A lone tryptophan stood out among the residues lining the binding site of the target, a DUF2442 domain-containing protein from Larkinella. All structures and binding changes described here were computed by modelling the interface, not measured.

Target sequence: MDTATLLKSLKVNTVWFDAEKVYFNLTDGRTIGSPLTWFPRLKNASDSQRQNWRLIAGGYGVHWEEIDEDLSAEGMLLYNLQTNP

Starting 70-residue minibinder: MIKLILDLKHNKFILQSDGKEFEFPRGWKLRVRVGGKKPTKKDLDELDKLWDKFIDAIENDEDYELIIKQ

The two are predicted to dock like this:
């Protein structure tokens, strides 16, 4: 998979949380969850701060305005694979 | 013209068009930067518009350029 194809295929549709994880629903139907302990700014954020997110770069990334945190779909996938690219 | 620059030395890519430039660290942390600084809301809105053009260019196989920078 080349870089352009990867960027086109890795789009976040929505973001949501439970007590232990942050989740990305991707536009290709996948759901990726990661422990909040990997992202201290999100773990320590209030519910309001966690909800204050927006998609950026057409859904390639998610931006949390109040905590200055960005996560990409690529980054979430890399953590879940537990391999270095 | 839209340029996608892969900066291998700094492990990031840069989306550039018409004097606009957005940097994306590759890997687990994104941390979008504009001129080395935290992007404003306006910067992020502009990024979204540029991204739409970029995706259209890829789909139509026209008006973008891939550059590998070392």
């Amino acid at each position: 998979m080349d870089t352009a194809t990867l960027l086109k295929s890795l789009k976040v549709n929505t973001v949501w949380f439970d007590a232990e994880k942050v989740y990305f629903n991707l536009t290709d139907g996948r759901t990726i969850g990661s422990p909040l302990t990997w992202f201290p700014r999100l773990k320590n954020a209030s519910d309001s701060q966690r909800q204050n997110w927006r998609l950026i770069a057409g859904g390639y990334g998610v931006h949390w305005e109040e905590i200055d945190e960005d996560l990409s779909a690529e980054g979430m996938l890399l953590y879940n694979l537990q391999t270095n690219p | 013209m839209i340029k996608l620059i892969l900066d291998l030395k700094h492990n990031k890519f840069i989306l550039q068009s018409d004097g606009k430039e957005f940097e994306f660290p590759r890997g687990w942390k994104l941390r979008v930067r504009v001129g080395g600084k935290k992007p404003t809301k306006k910067d992020l809105d502009e990024l979204d518009k540029l991204w739409d053009k970029f995706i259209d260019a890829i789909e139509n196989d026209e008006d973008y350029e891939l550059i590998i920078k070392q």

The binder's helix lay against the target's N-terminal helix and its Arg54 to Tyr60 segment, while a long binder loop followed the target from Asp68 to Tyr79. Each variant was built on and compared with the reference, the best design so far, initially this one.

Substitutions K38A and D48L gave a poorer predicted binder. In the loop, Lys38 had rested on the target's Asp68; in the helix, Asp48 had paired with target Arg54 and hydrogen-bonded to the Ala57 backbone. Neither new side chain could form polar bonds, but the complex could not be modelled reliably, leaving the cause uncertain.

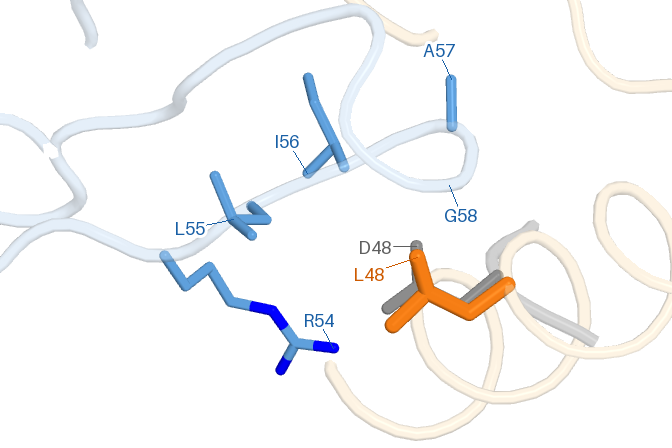
D48L beside target Arg54 and Ala57, with the old side chain gray, the new one orange and target residues blue. Here and below, any dashes link polar atoms that lie close in one sampled model; the text counts only contacts that most of the models share.

With R26Y and W28Y in the loop, predicted affinity was essentially unchanged. Position 26 gave up its salt bridge to target Glu74, while Tyr28 preserved the aromatic contact with target Tyr79 and added a backbone hydrogen bond to Gln82.

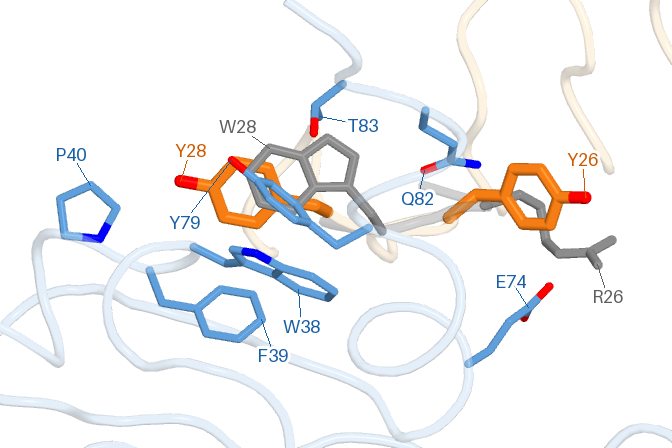
W28Y and R26Y near target Glu74, Tyr79 and Gln82.

The strand substitutions L4M and F13L made a comparable predicted binder. Neither residue at position 4 touched the target consistently, and Leu13 only grazed target Tyr60, where the larger phenylalanine had rested.

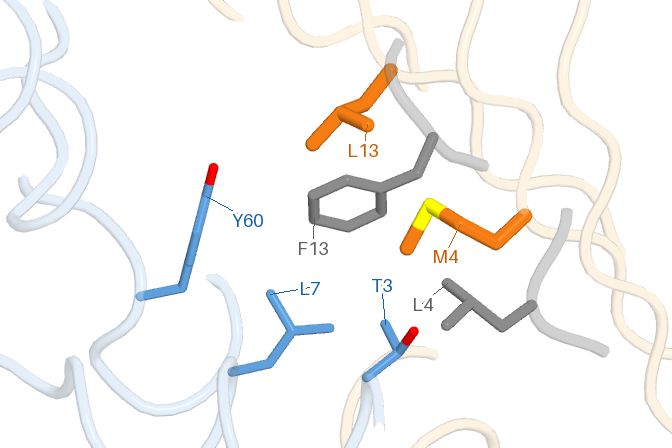
F13L and L4M with target Thr3, Leu7 and Tyr60.

After L6E and W28P, predicted affinity was higher, and this variant became the reference. On the first strand, Glu6 hydrogen-bonded to target Thr3, where leucine had made no lasting contact. Pro28 retained target Tyr79, added Gly75 and bonded backbone to backbone with Ser72. Either substitution could have supplied the gain.

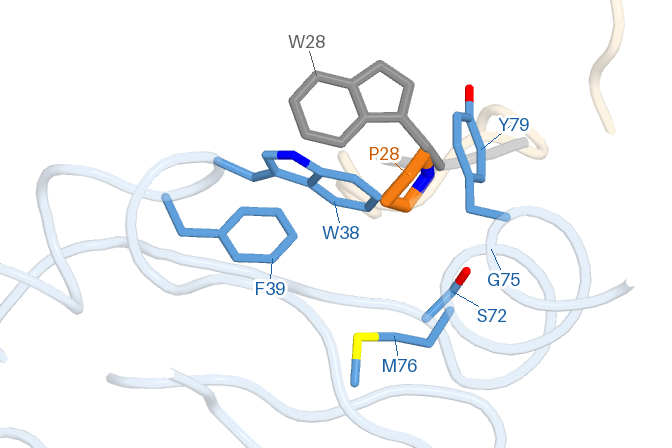
W28P among target Ser72, Gly75 and Tyr79.

Combining F24I with P28I left predicted affinity about level. Ile28 reached further, to the target's Trp38, Phe39 and Met76, but Ile24 on the third strand almost lost touch with target Tyr60. A gain and a loss in hydrophobic packing may have cancelled.

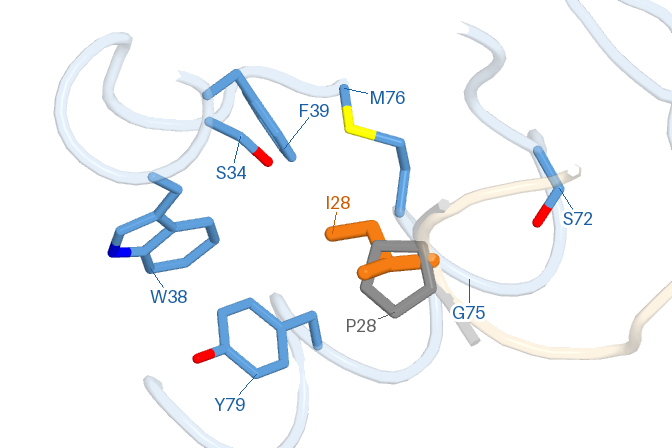
P28I facing target Trp38, Phe39 and Met76.

The P28N and K29T variant was neither a better nor a poorer predicted binder. Asn28 exchanged proline's contacts for target Asn80. Thr29 replaced a salt bridge to target Glu69 with packing against Phe39, Glu69 and Leu71, perhaps compensating.

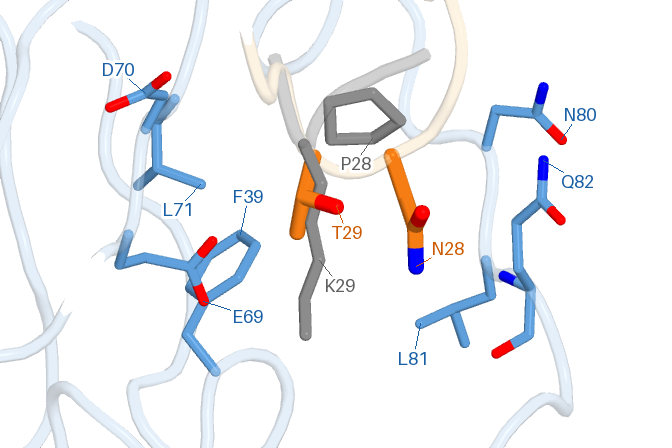
P28N and K29T near target Phe39, Glu69 and Asn80.

R26E together with D48S lowered predicted affinity. No dependable structure of the complex emerged, so any explanation is tentative. Glu26 put a negative charge where arginine had paired with target Glu74, and serine may have been too short to reproduce aspartate's bond to the target's Ala57 backbone.

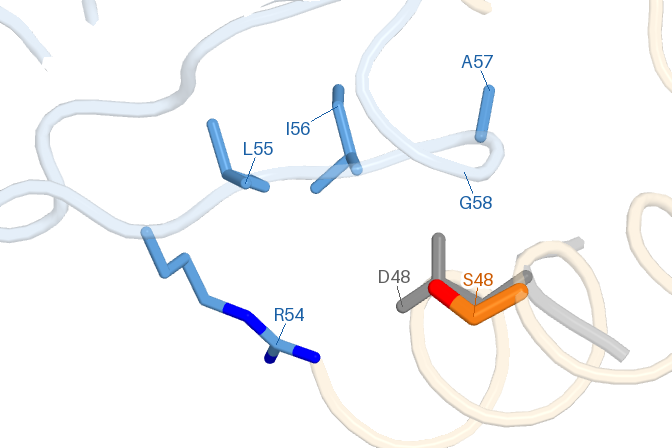
D48S beside the target segment from Arg54 to Gly58.

For R26V and L30D, predicted affinity was much the same, although the binder shifted position. Val26 touched target Glu74 without the former charge pairing. Loop residue Leu30 had contacted the target's Ile56, Tyr60 and Asp70 to Ser72, whereas aspartate merely brushed Asp70. The contacts did not explain why this was tolerated.

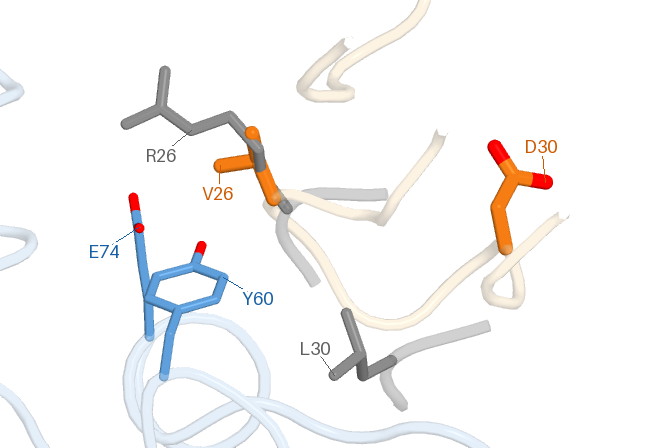
L30D and R26V near target Tyr60 and Glu74, with the old binder overlaid on the new pose.

P28M and D48N produced a better predicted binder, and both were carried forward. Long, flexible Met28 kept the backbone bond to target Ser72 and extended into a hydrophobic pocket formed by Trp38, Phe39, Leu71, Gly75, Met76 and Tyr79. Asn48 surrendered the salt bridge to target Arg54 but bonded to the backbone of Leu55 and Gly58 as well as Ala57, plausibly because an amide both donates and accepts hydrogen bonds. The two contributions could not be separated.

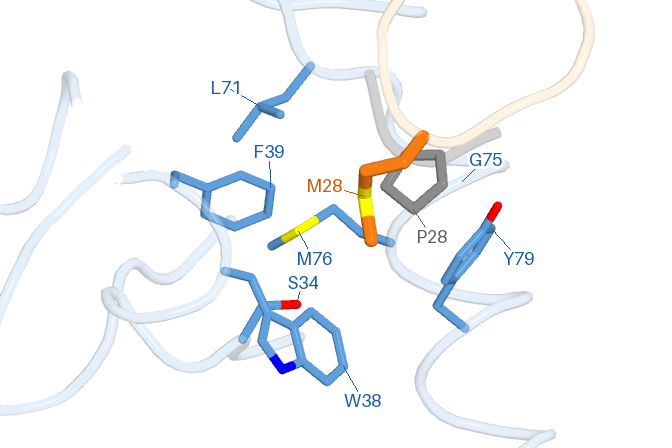
P28M among target Trp38, Phe39, Leu71 and Tyr79.

With R26T and I55Q, predicted affinity was far lower. Arg26 had paired with target Glu74, and Ile55 in the binder's helix had leaned on target Leu7 and Lys8; neither replacement held a contact. Since earlier variants had tolerated losing Arg26, the missing hydrophobic side chain at 55 seemed the likelier cause.

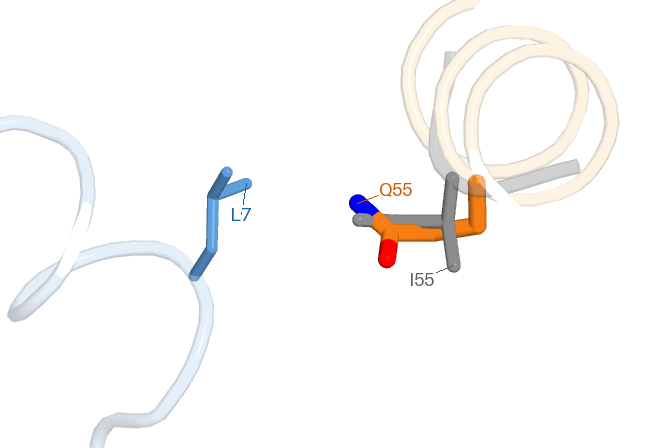
I55Q near target Leu7, with the old binder overlaid on the new pose.

Pairing F13Y with K41E yielded a poorer predicted binder. Tyr13 kept phenylalanine's contacts with target Thr3 and Leu7 and added a hydrogen bond to Glu74. Helix position 41 hardly reached target Arg54 with either charge. Elsewhere, Asn48 lost its bond to target Leu55 and Ile55 slipped off target Leu7, which may have outweighed the addition.

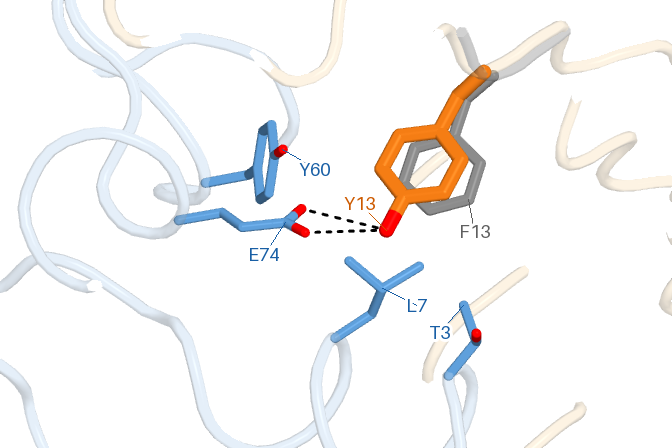
F13Y with target Thr3, Leu7 and Glu74.

When F13Y came with L66I instead, predicted affinity held steady. Tyr13 again bonded to target Glu74, and Ile66 on the fourth strand touched target Ala4 in addition to Thr3. Tyrosine was thus tolerable here, though its extra bond brought no evident benefit.

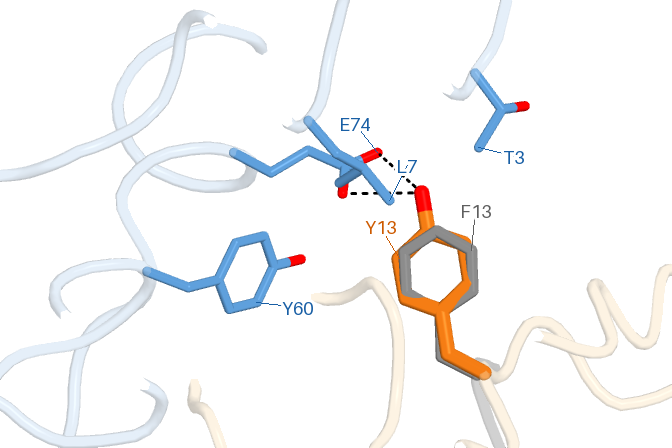
F13Y near target Leu7, Tyr60 and Glu74.

The variant carrying K29D and N48Y was a far poorer predicted binder. Asp29 lost lysine's salt bridge to target Glu69 and brought a negative charge toward an acidic stretch. Bulky Tyr48 lay against target Arg54 and Ile56 without asparagine's bonds to the backbone. Both changes plausibly hurt.

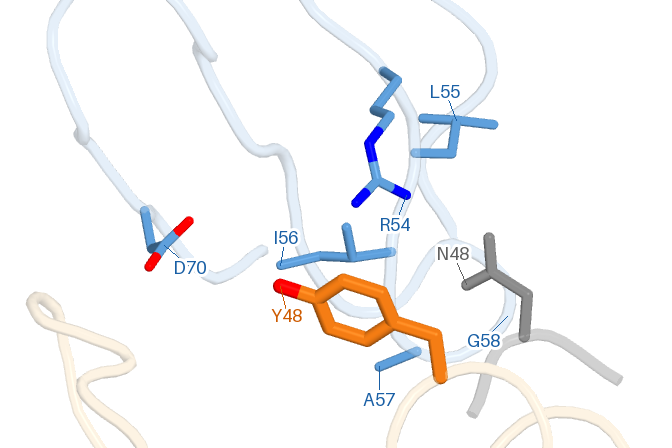
N48Y beside target Arg54, Ile56 and Ala57.

L44E and D52S, both in the helix, left predicted affinity roughly where it was. Glu44 traded packing on target Ile56 for a salt bridge to Arg54, but the binder's Asp45 lost its own bridge to that arginine, suggesting a simple exchange of partners. Position 52 remained peripheral.

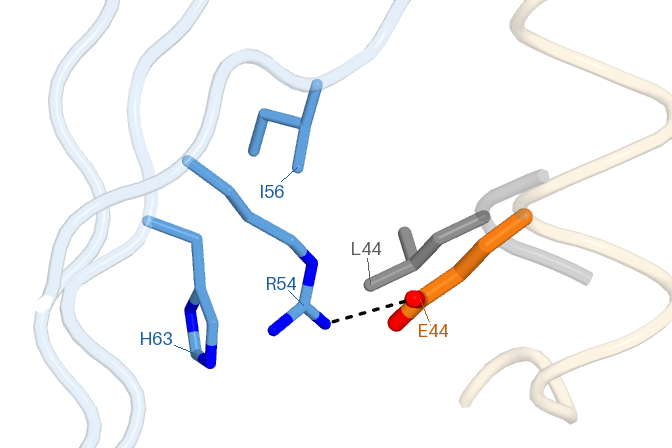
L44E with target Arg54, Ile56 and His63.

M28P and K29R resulted in lower predicted affinity. Proline kept the backbone bond to target Ser72 but no longer reached Trp38, Leu71 or Met76. Arg29 still paired with target Glu69, yet sat close to the target's positive Arg41. An emptier pocket, charge repulsion or both could have been responsible.

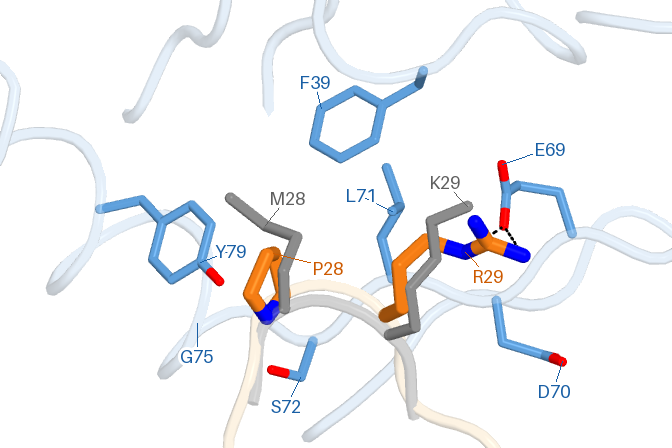
M28P and K29R near target Phe39, Glu69 and Tyr79.

Introducing M28S and D52Q made a much poorer predicted binder. Small, polar Ser28 retained only target Tyr79, and the backbone bonds from binder positions 27 and 28 to target Ser72 disappeared. Gln52 lost only glancing contacts with target Lys11 and Gly58, so the loop was the more probable source of the drop.

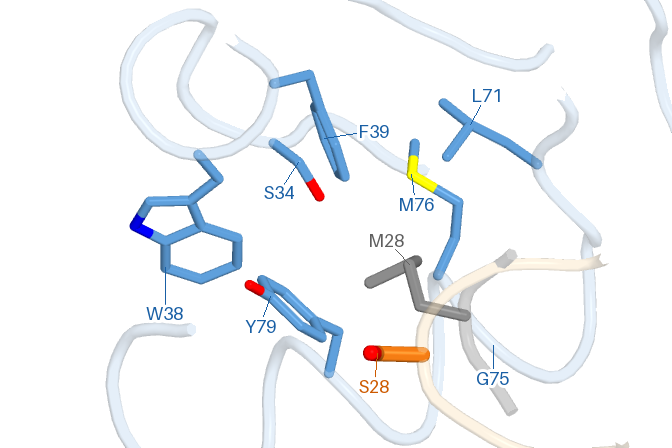
M28S facing target Trp38, Phe39 and Tyr79.

With L4M and F24L, predicted affinity was far higher, and this variant became the reference. Position 4 still only skimmed target Leu7, and Leu24 met target Tyr60 as phenylalanine had. Elsewhere, binder Arg31 gained packing on target Asp70, and binder Phe54 on target Leu7. These modest changes did not account for so large a gain, though repacking within the binder may have contributed. Neither substitution was tested alone.

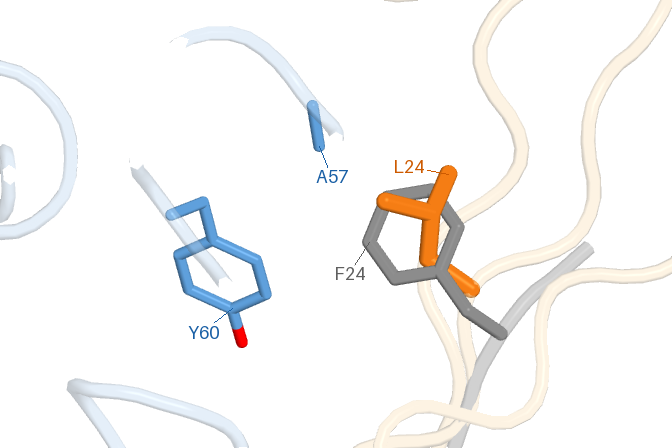
F24L beside target Ala57 and Tyr60.

F13Y and E59D gave a far poorer predicted binder. Tyr13 added its hydrogen bond to target Glu74, and Asp59 in the helix formed a salt bridge with target Lys8, which glutamate had scarcely reached. However, binder Arg31 lost its bridge to target Asp68 and its packing on Asp70, and Ile55 again left target Leu7. The new polar bonds apparently did not repay these losses.

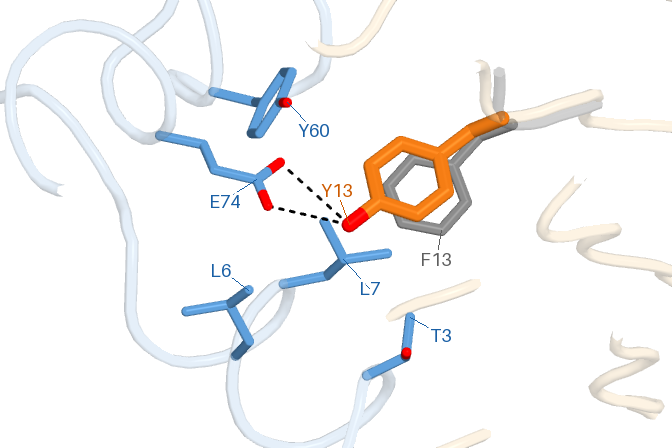
F13Y among target Thr3, Leu7 and Glu74.

The best design overall carried L4M, L6E, F24L, W28M and D48N. It was a far better predicted binder than the starting design, with a confidently modelled interface.

Final sequence: MIKMIEDLKHNKFILQSDGKEFELPRGMKLRVRVGGKKPTKKDLDELNKLWDKFIDAIENDEDYELIIKQ

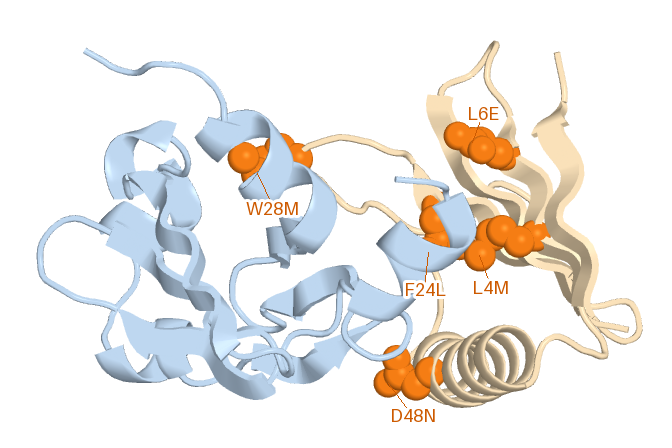
The final complex, with the target pale blue, the binder pale orange and side chains that differ from the start as orange spheres.

Taken together, the predictions favored methionine at binder position 28, reaching into the target's Trp38 pocket while its backbone bonded to Ser72, although isoleucine made similar contacts without a net gain. At 48 they favored asparagine, bonded to the target backbone from Leu55 to Gly58. Hydrophobic side chains covered target Leu7 (binder Phe13, Trp51, Phe54 and Ile55) and Tyr60 (binder Leu24, Leu30 and Trp51), with Met4 accompanying Leu24 and Glu6 bonding to target Thr3. The binder's basic Lys29, Arg31 and Lys38 complemented the target's acidic Asp68 to Asp70, while positions 26, 30 and 44 each tolerated some change. With the caution that substitutions always came in pairs, the predictions argued against serine at 28, aspartate at 29, glutamine at 55, and leucine, serine or tyrosine at 48, and against adding polar bonds at the expense of packing on target Leu7.